Target, the bacterial DUF3459 domain-containing protein (possibly one domain of it): MYRLHQELIGLRRRHRWLHRARTEAVHVANEQLVYRSAGDGGRLLVALNLADAPARVPAPGAGELLAGAATVGGGSAQLPPHGWAVLAG

Starting binder, a nanobody (VHH): QVQLQESGGGSVQAGGSLRLSCVASGSTSGILEEDWYRQAPGKQRELVAGIILGVYAKYGDFVKGRFTISRDNAKNTVYLQMDSLKPEDTAVYYCAALTLEEGRRLVTYWGHGTQVTVSS

Predicted complex (target, then binder):
Amino acid sequence: MYRLHQELIGLRRRHRWLHRARTEAVHVANEQLVYRSAGDGGRLLVALNLADAPARVPAPGAGELLAGAATVGGGSAQLPPHGWAVLAG
Amino acid sequence: QVQLQESGGGSVQAGGSLRLSCVASGSTSGILEEDWYRQAPGKQRELVAGIILGVYAKYGDFVKGRFTISRDNAKNTVYLQMDSLKPEDTAVYYCAALTLEEGRRLVTYWGHGTQVTVSS
């Protein structure tokens, strides 16, 4: 069901970034991920909460909620349990 | 590890249509988004379209409603329907998958590309 959860628990011990380096995450924490995605006319923020509880994650510059579920304000986003959001940013 | 294979490229007259496919295989459960990029000779690679978390479609400014991205989740396949093609759309089109690996590492995998040529 939440295979992404398993991926988020691991640590960056395998130093392979030299061959696969990429768009950097805005925030990576236990069961939380925020990254920027290129979009029409600008950038998007994508936020994921894989925890069984609500979470507040950094969302710098986030504007309108475009998809998913989040309460956005003060440079952060509140996500429901297992929630995700795509934000203008 | 994710492998991406593009298909559906080719030559077409201006105003025509093509449908590109990108099949993902390997460890696909960590894919966060799939994107199409293109690169014409002498130009920088540019975003054409992307699909975030399998649900939210995004497009480059130049698309202007001419292309549509979609995903068949059962087949791990992303499609790019390209209509009203112009000579300016001539490029190599690349599929890319942004993947969360080994918990907390973001890695993009790229396909080998498929040539699209649009004649006047």
């Amino acid at each position: 069901m939440y295979r992404l959860h398993q991926e988020l628990i691991g640590l960056r011990r395998r130093h392979r970034w030299l061959h696969r380096a990429r768009t950097e995450a805005v925030h990576v924490a236990n069961e939380q991920l925020v990254y920027r995605s290129a979009g029409d006319g600008g950038r998007l923020l994508v936020a994921l909460n894989l925890a069984d509880a609500p979470a507040r994650v950094p969302a710098p510059g986030a504007g309108e909620l475009l998809a998913g579920a989040a309460t956005v304000g003060g440079g952060s986003a509140q996500l429901p349990p297992h929630g995700w959001a795509v934000l203008a940013g | 590890q994710v492998q991406l294979q593009e298909s559906g490229g080719g030559s077409v007259q201006a105003g025509g249509s093509l449908r590109l496919s990108c099949v993902a295989s390997g460890s696909t459960s960590g894919i966060l988004e799939e994107d199409w990029y293109r690169q014409a000779p002498g130009k920088q690679r540019e975003l054409v379209a992307g699909i975030i978390l399998g649900v939210y479609a995004k497009y480059g400014d130049f698309v202007k409603g001419r292309f549509t991205i979609s995903r068949d989740n059962a087949k791990n396949t992303v499609y790019l329907q390209m209509d009203s093609l112009k000579p300016e759309d001539t490029a190599v089109y690349y599929c890319a998958a942004l993947t969360l690996e080994e918990g907390r590492r973001l890695v993009t995998y790229w396909g080998h590309g498929t040539q699209v040529t649009v004649s006047s």

The site is largely a face of β-strands, where the target's L33, Y35, L44, V46, W84 and V86 offer nonpolar surface beside polar S37. At the start, the nanobody reaches it with all three binding loops, CDR1, CDR2 and CDR3. Residues are numbered sequentially along each chain, without an antibody numbering scheme. All structures and binding outcomes here are computed, not measured. Each variant is made from the running best and compared with it, and every change is in the binder.

Q: What does I52T in CDR2 do?

A: It is predicted to be very harmful. I52 rests against the target's V46 and V86, whereas the threonine variant finds no reliable pose. A smaller, more polar side chain probably covers these valines poorly.

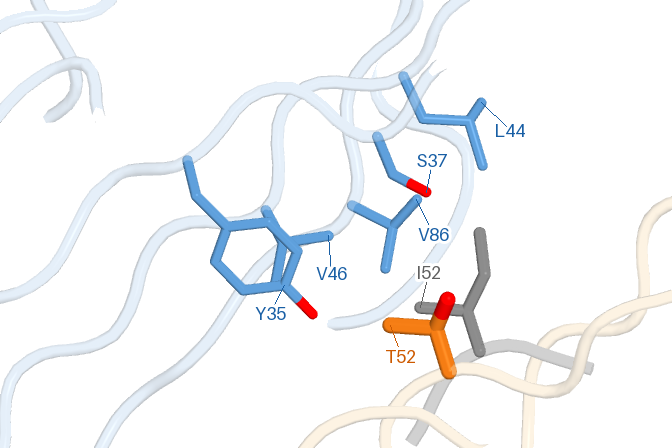
I52T near target V46 and V86, with the old side chain gray, the new one orange and target residues blue. These views use one predicted model apiece and draw its polar contacts as dashes; only those that persist from model to model count as bonds in the text.

Q: How do L106M and Y109S, both in CDR3, fare together?

A: The calculation strongly disfavors them. L106 lies on the target's A25, L33 and Y35, while Y109 has no lasting contact. The variant cannot be placed with confidence, and either change could be responsible.

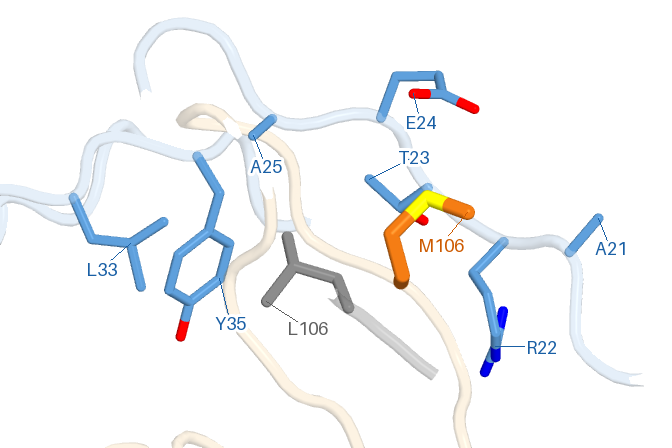
L106M near target A25, L33 and Y35.

Q: What about E33D in CDR1 with L106M?

A: This variant is far inferior by the score. E33 hydrogen-bonds to the target's Y35 and S37, but the shorter aspartate only grazes Y35. The pose shifts, and M106 keeps only Y35 of the leucine's partners. Lost reach and looser packing may both contribute.

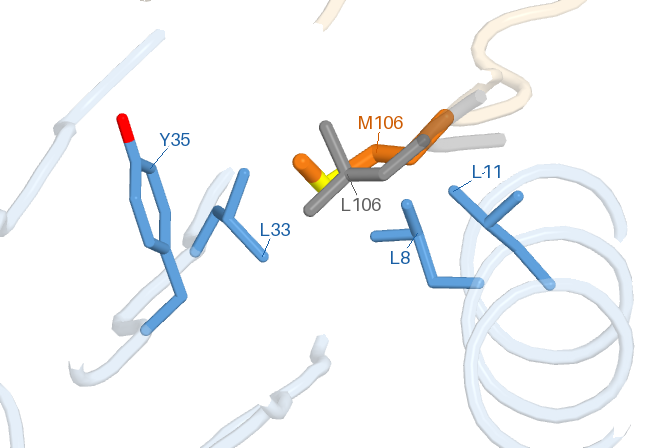
L106M with target L33 and Y35.

Q: What happens with I52Y and L53M in CDR2?

A: They are predicted to boost binding, and the variant becomes the running best. Position 52 leaves the target's V46 and V86: the tyrosine lies against S37 and L44 and hydrogen-bonds to R22 and S37. M53 keeps the leucine's contact with target W84 and adds V46.

The pose shifts too. The binder's E33 and D35 form salt bridges with target R22, and binder L32 moves from target L33 to L48. E33 loses its bond to S37, and binder Y56 leaves target A67. The new polar network around R22 plausibly outweighs these losses, though this variant cannot divide the credit between its changes.

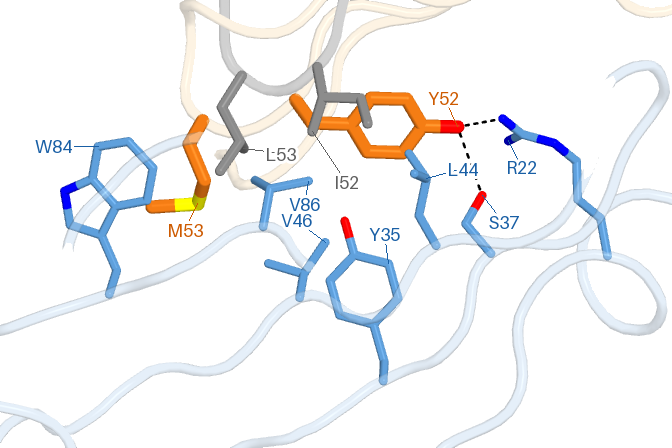
I52Y and L53M with target R22, S37, L44, V46 and W84.

Q: How does E33R fare with Y52I?

A: By the model, the variant is much less likely to bind, and no dependable pose emerges. E33 pairs with target R22 and hydrogen-bonds to Y35. Arginine there would put positive charge beside positive charge, while isoleucine cannot make the hydrogen bonds of Y52. Either could be enough.

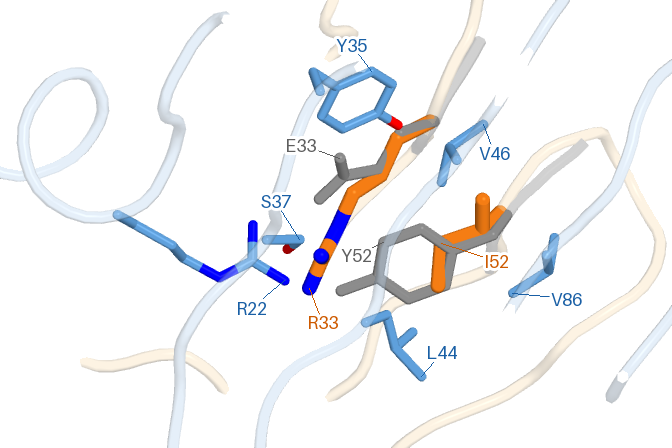
E33R and Y52I near target R22, Y35 and S37.

Q: What does E33P do alone?

A: It is predicted to diminish binding sharply, leaving the pose uncertain. Proline can make neither the salt bridge to target R22 nor the hydrogen bond to Y35. It also constrains the backbone, so the shape of CDR1 may suffer as well.

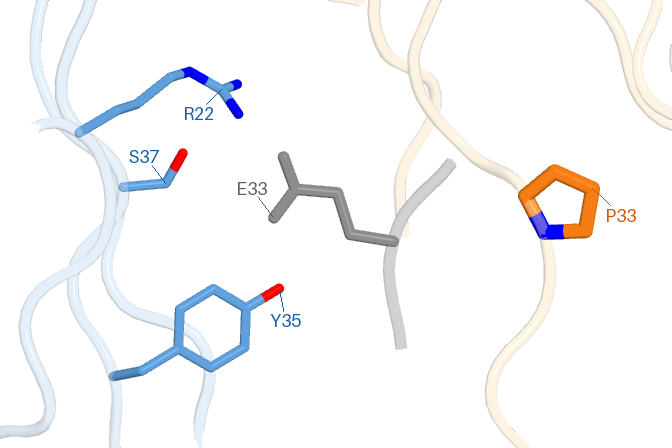
E33P near target R22, Y35 and S37.

Q: What comes of Y56R in CDR2 with L98W in CDR3?

A: The pair is heavily disfavored by the calculation and yields no convincing complex. Y56 covers the target's L44, L66 and V86, and L98 leans on Y35. A charge may suit that greasy patch badly, or tryptophan may crowd Y35.

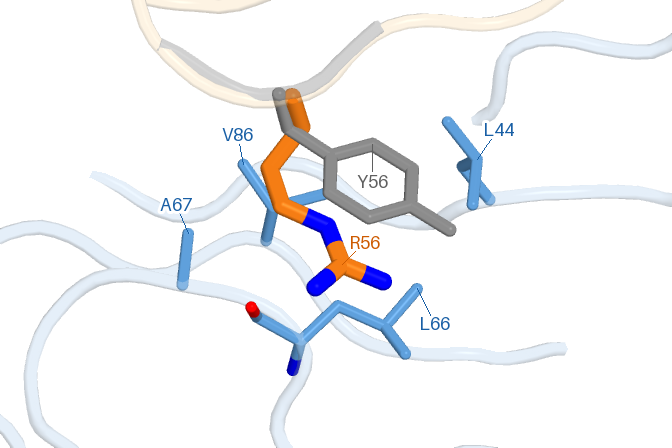
Y56R near target L44, L66, A67 and V86.

Q: What is the effect of Y52R?

A: The model makes binding far less likely and cannot settle on a pose. Y52 hydrogen-bonds to the target's R22 and S37 and lies against L44. Arginine can donate hydrogen bonds, but it lacks the ring and would probably be repelled by R22.

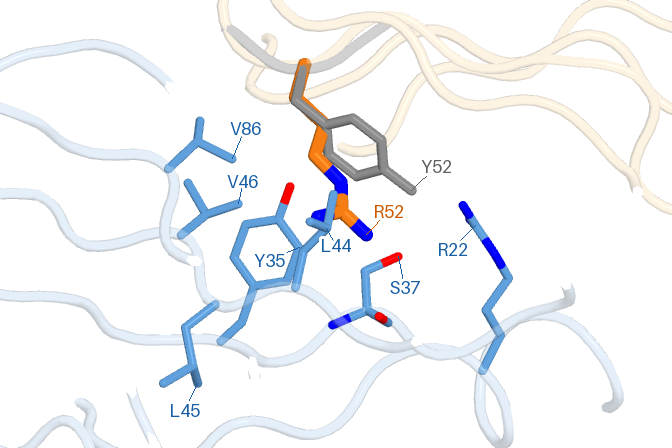
Y52R near target R22, S37 and L44.

Q: And Y52R together with Y56W?

A: By the score, this is far inferior to the running best, again without a trustworthy pose. Y52R fails this way alone, so the variant says little about whether tryptophan could replace Y56 on the target's L44, L66 and V86.

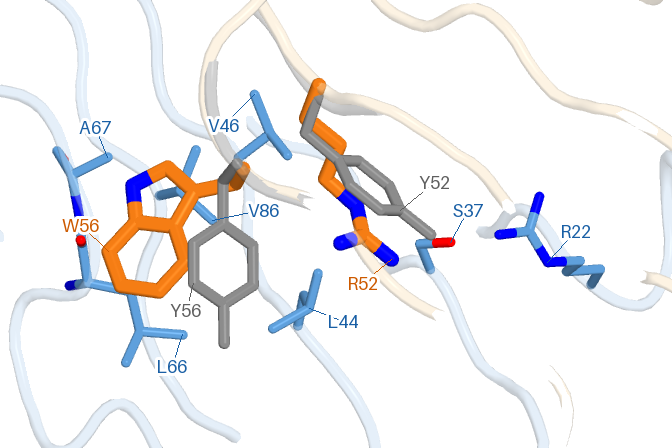
Y52R and Y56W near target R22, S37, L44, L66 and V86.

Q: How does L32F in CDR1 do with Y52M?

A: The combination is predicted to be very harmful, and its placement is unreliable. L32 sits against the target's Y35 and L48, where phenylalanine may be too bulky. Methionine at 52 lacks the hydroxyl for bonding to R22 and S37. The effects cannot be separated.

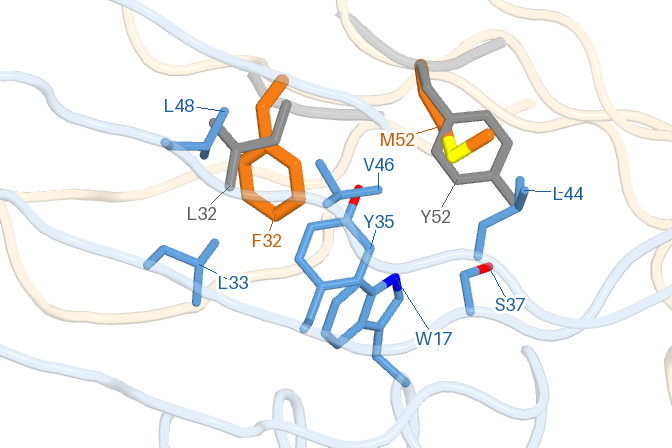
L32F and Y52M with target Y35, S37, L44 and L48.

Q: What follows from D35R in CDR1 with L106M?

A: A steep drop in binding is predicted, with no secure pose. D35R turns a salt-bridge partner of target R22 into a like charge, and L106M alters the side chain resting on L33 and Y35. The charge reversal is a natural suspect, but every variant carrying L106M has also fared badly.

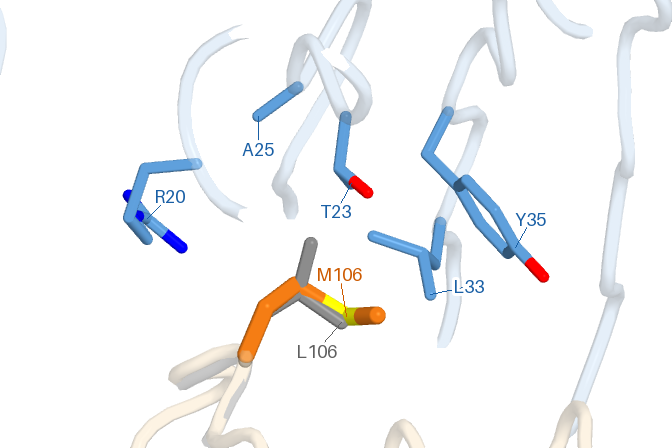
L106M near target A25, L33 and Y35.

Q: What does R104W in CDR3 do?

A: It is disfavored by the calculation, though less severely than the earlier losing variants. R104 only brushes the target's V28. Tryptophan spreads over V28, N30, E31 and L50, and binder Y56 regains target A67. The contacts do not explain the loss, and a wider footprint evidently need not rank higher.

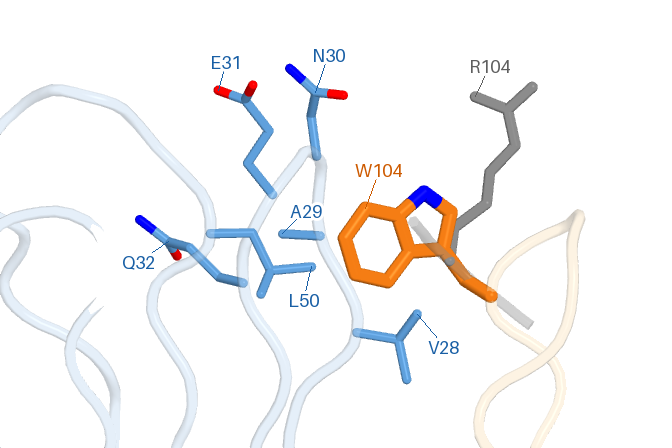
R104W with target V28, N30, E31 and L50.

Q: How does Y52W fare?

A: It is predicted to diminish binding greatly, and no clear pose is found. Tryptophan is aromatic but larger and differently shaped, with no hydroxyl. It probably cannot reproduce the fit of tyrosine among the target's R22, S37 and L44.

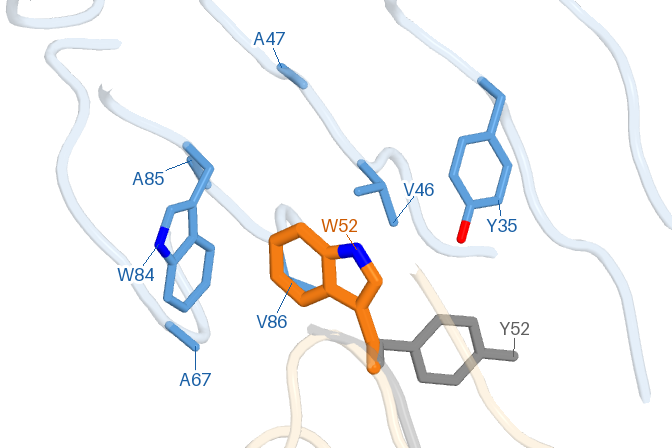
Y52W near target Y35, V46, W84 and V86.

Q: What about Y56R with L100F in CDR3?

A: The score puts this variant far below the running best, and its pose is unresolved. Y56R again replaces the ring covering the target's L44, L66 and V86, while L100F enlarges a side chain that touches L33. Both Y56R variants fare badly, which suggests the patch dislikes charge, but neither isolates that change.

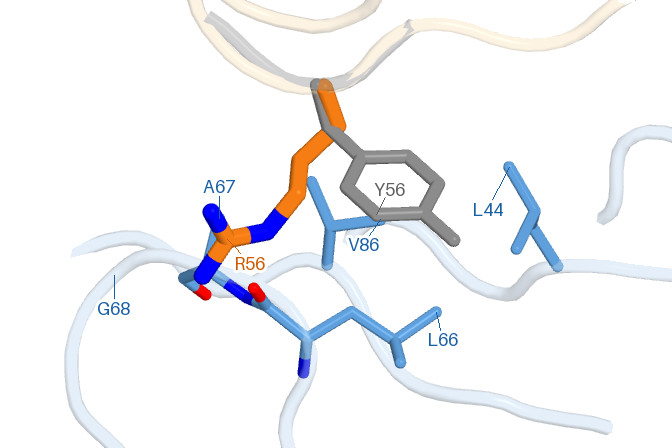
Y56R near target L44, L66 and V86.

Q: What is the effect of A57T in CDR2?

A: It is predicted to be helpful and joins I52Y and L53M in the running best. Neither alanine nor threonine is in steady contact with the target. Elsewhere, the binder's framework residue D61 gains a backbone hydrogen bond to target D40, and binder K58 stops packing against G42. The benefit seems indirect, perhaps because β-branched threonine adjusts the local backbone.

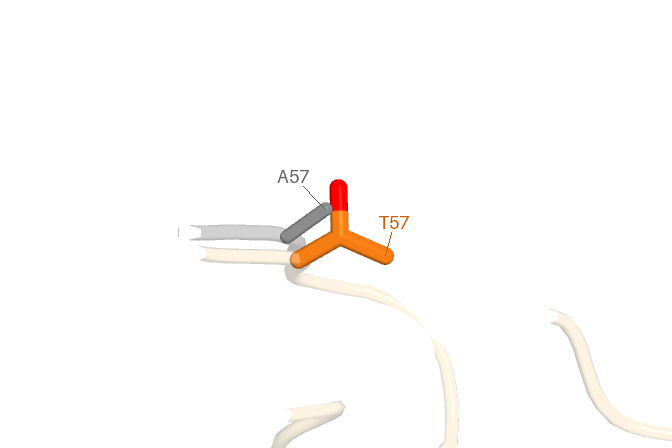
A57T, with no target residue close enough to be drawn.

Q: What happens with M53I?

A: By the model, binding becomes much less likely. M53 spans the target's V46, L48 and W84, and isoleucine loses V46. The pose shifts: binder L32 takes up target L33 as L100 leaves it, and D61 parts from target D40, losing both its hydrogen bond and a like-charge clash. The shorter, branched side chain probably cannot match the flexible reach of methionine.

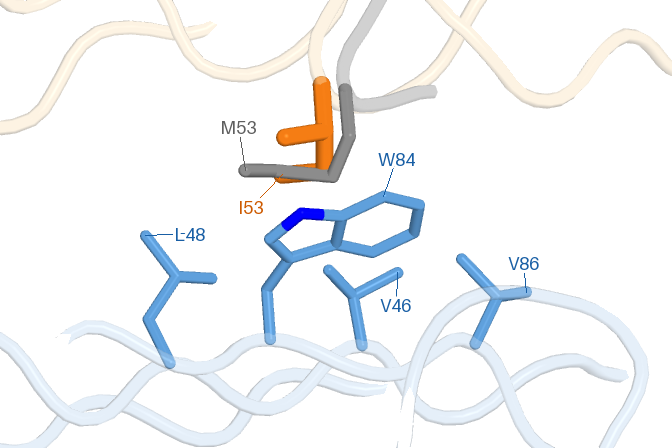
M53I with target V46, L48 and W84.

Q: How do D35A and Y52D fare together?

A: The calculation strongly disfavors the pair and offers no firm pose. D35A removes a salt bridge to target R22. Aspartate at 52 might attract R22, but it is probably too short to stand in for tyrosine against S37 and L44. Either change may be the cause.

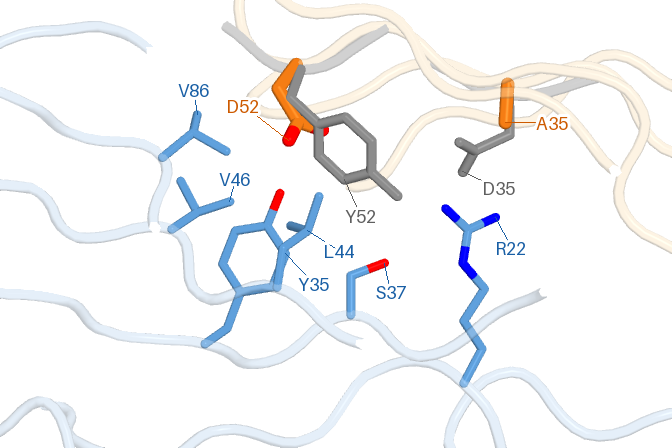
D35A and Y52D near target R22, S37 and L44.

Q: What does Y52F do?

A: It is predicted to be very harmful. Phenylalanine still lies against the target's S37 and L44, but the hydrogen bonds to R22 and S37 disappear. The pose shifts, and binder D61 loses touch with target D40. Since only the hydroxyl is removed, this is the cleanest evidence that it helps hold the modelled interface in place.

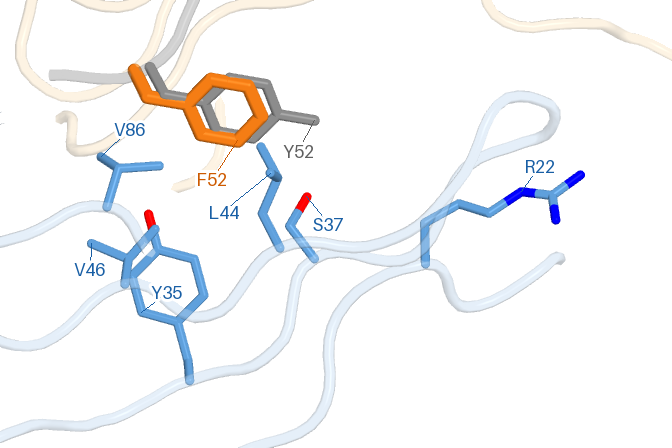
Y52F with target R22, S37 and L44.

Q: What comes of K58R in CDR2 with L98G?

A: The variant is far inferior by the score and has no credible pose. K58 hydrogen-bonds to the backbone of target G42, and arginine keeps its charge but alters its geometry. Glycine removes the side chain that covers the target's T23 and Y35 and may loosen CDR3. That is the more drastic change, though neither is tested alone.

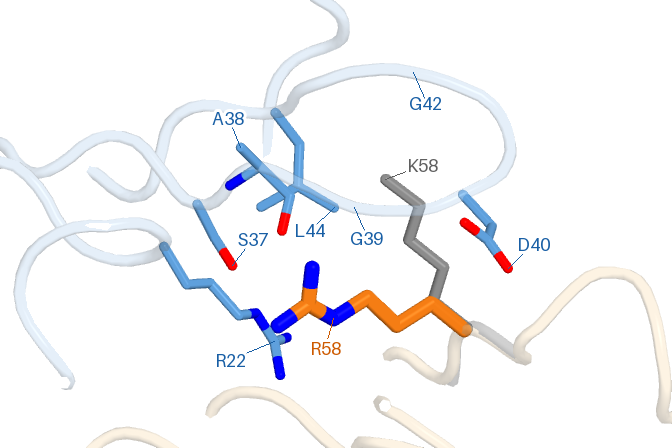
K58R near target G39, D40 and G42.

The best design overall carries I52Y, L53M and A57T. It is far superior to the start by the score, and its interface is predicted with confidence.

Final sequence: QVQLQESGGGSVQAGGSLRLSCVASGSTSGILEEDWYRQAPGKQRELVAGIYMGVYTKYGDFVKGRFTISRDNAKNTVYLQMDSLKPEDTAVYYCAALTLEEGRRLVTYWGHGTQVTVSS

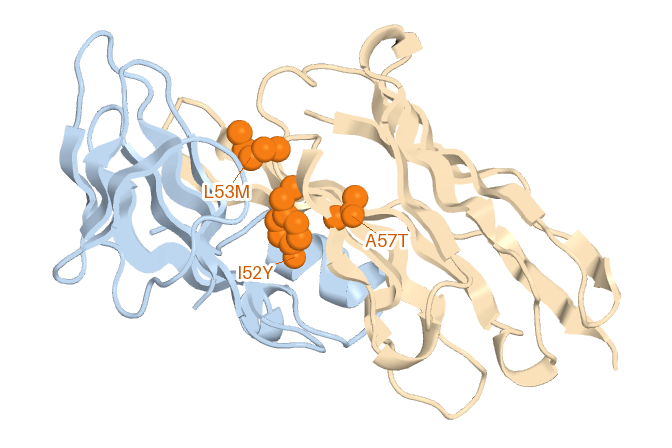
The final complex, with the target pale blue, the binder pale orange and the side chains that differ from the start as orange spheres.

The predictions favor a binder that surrounds the target's R22 with polar partners and covers the neighboring strands with nonpolar side chains. Binder position 52 needs tyrosine, whose ring rests on target S37 and L44 and whose hydroxyl reaches R22 and S37. Acidic E33 and D35 pair with R22, and framework Y37 adds a hydrogen bond to it. At 53, long, flexible methionine is preferred to isoleucine across the target's V46, L48 and W84, and threonine at 57 appears to help indirectly.

The modelled interface also rests on binder Y56 over the target's L44, L66, A67 and V86, and on binder leucines 32, 98, 100 and 106 around target L33 and Y35. These are only changed in pairs, so their individual needs are less certain. The predictions argue against positive charge near R22, losing the hydroxyl at 52, proline at 33 and tryptophan at 104, and more tentatively against arginine at 56 and methionine at 106.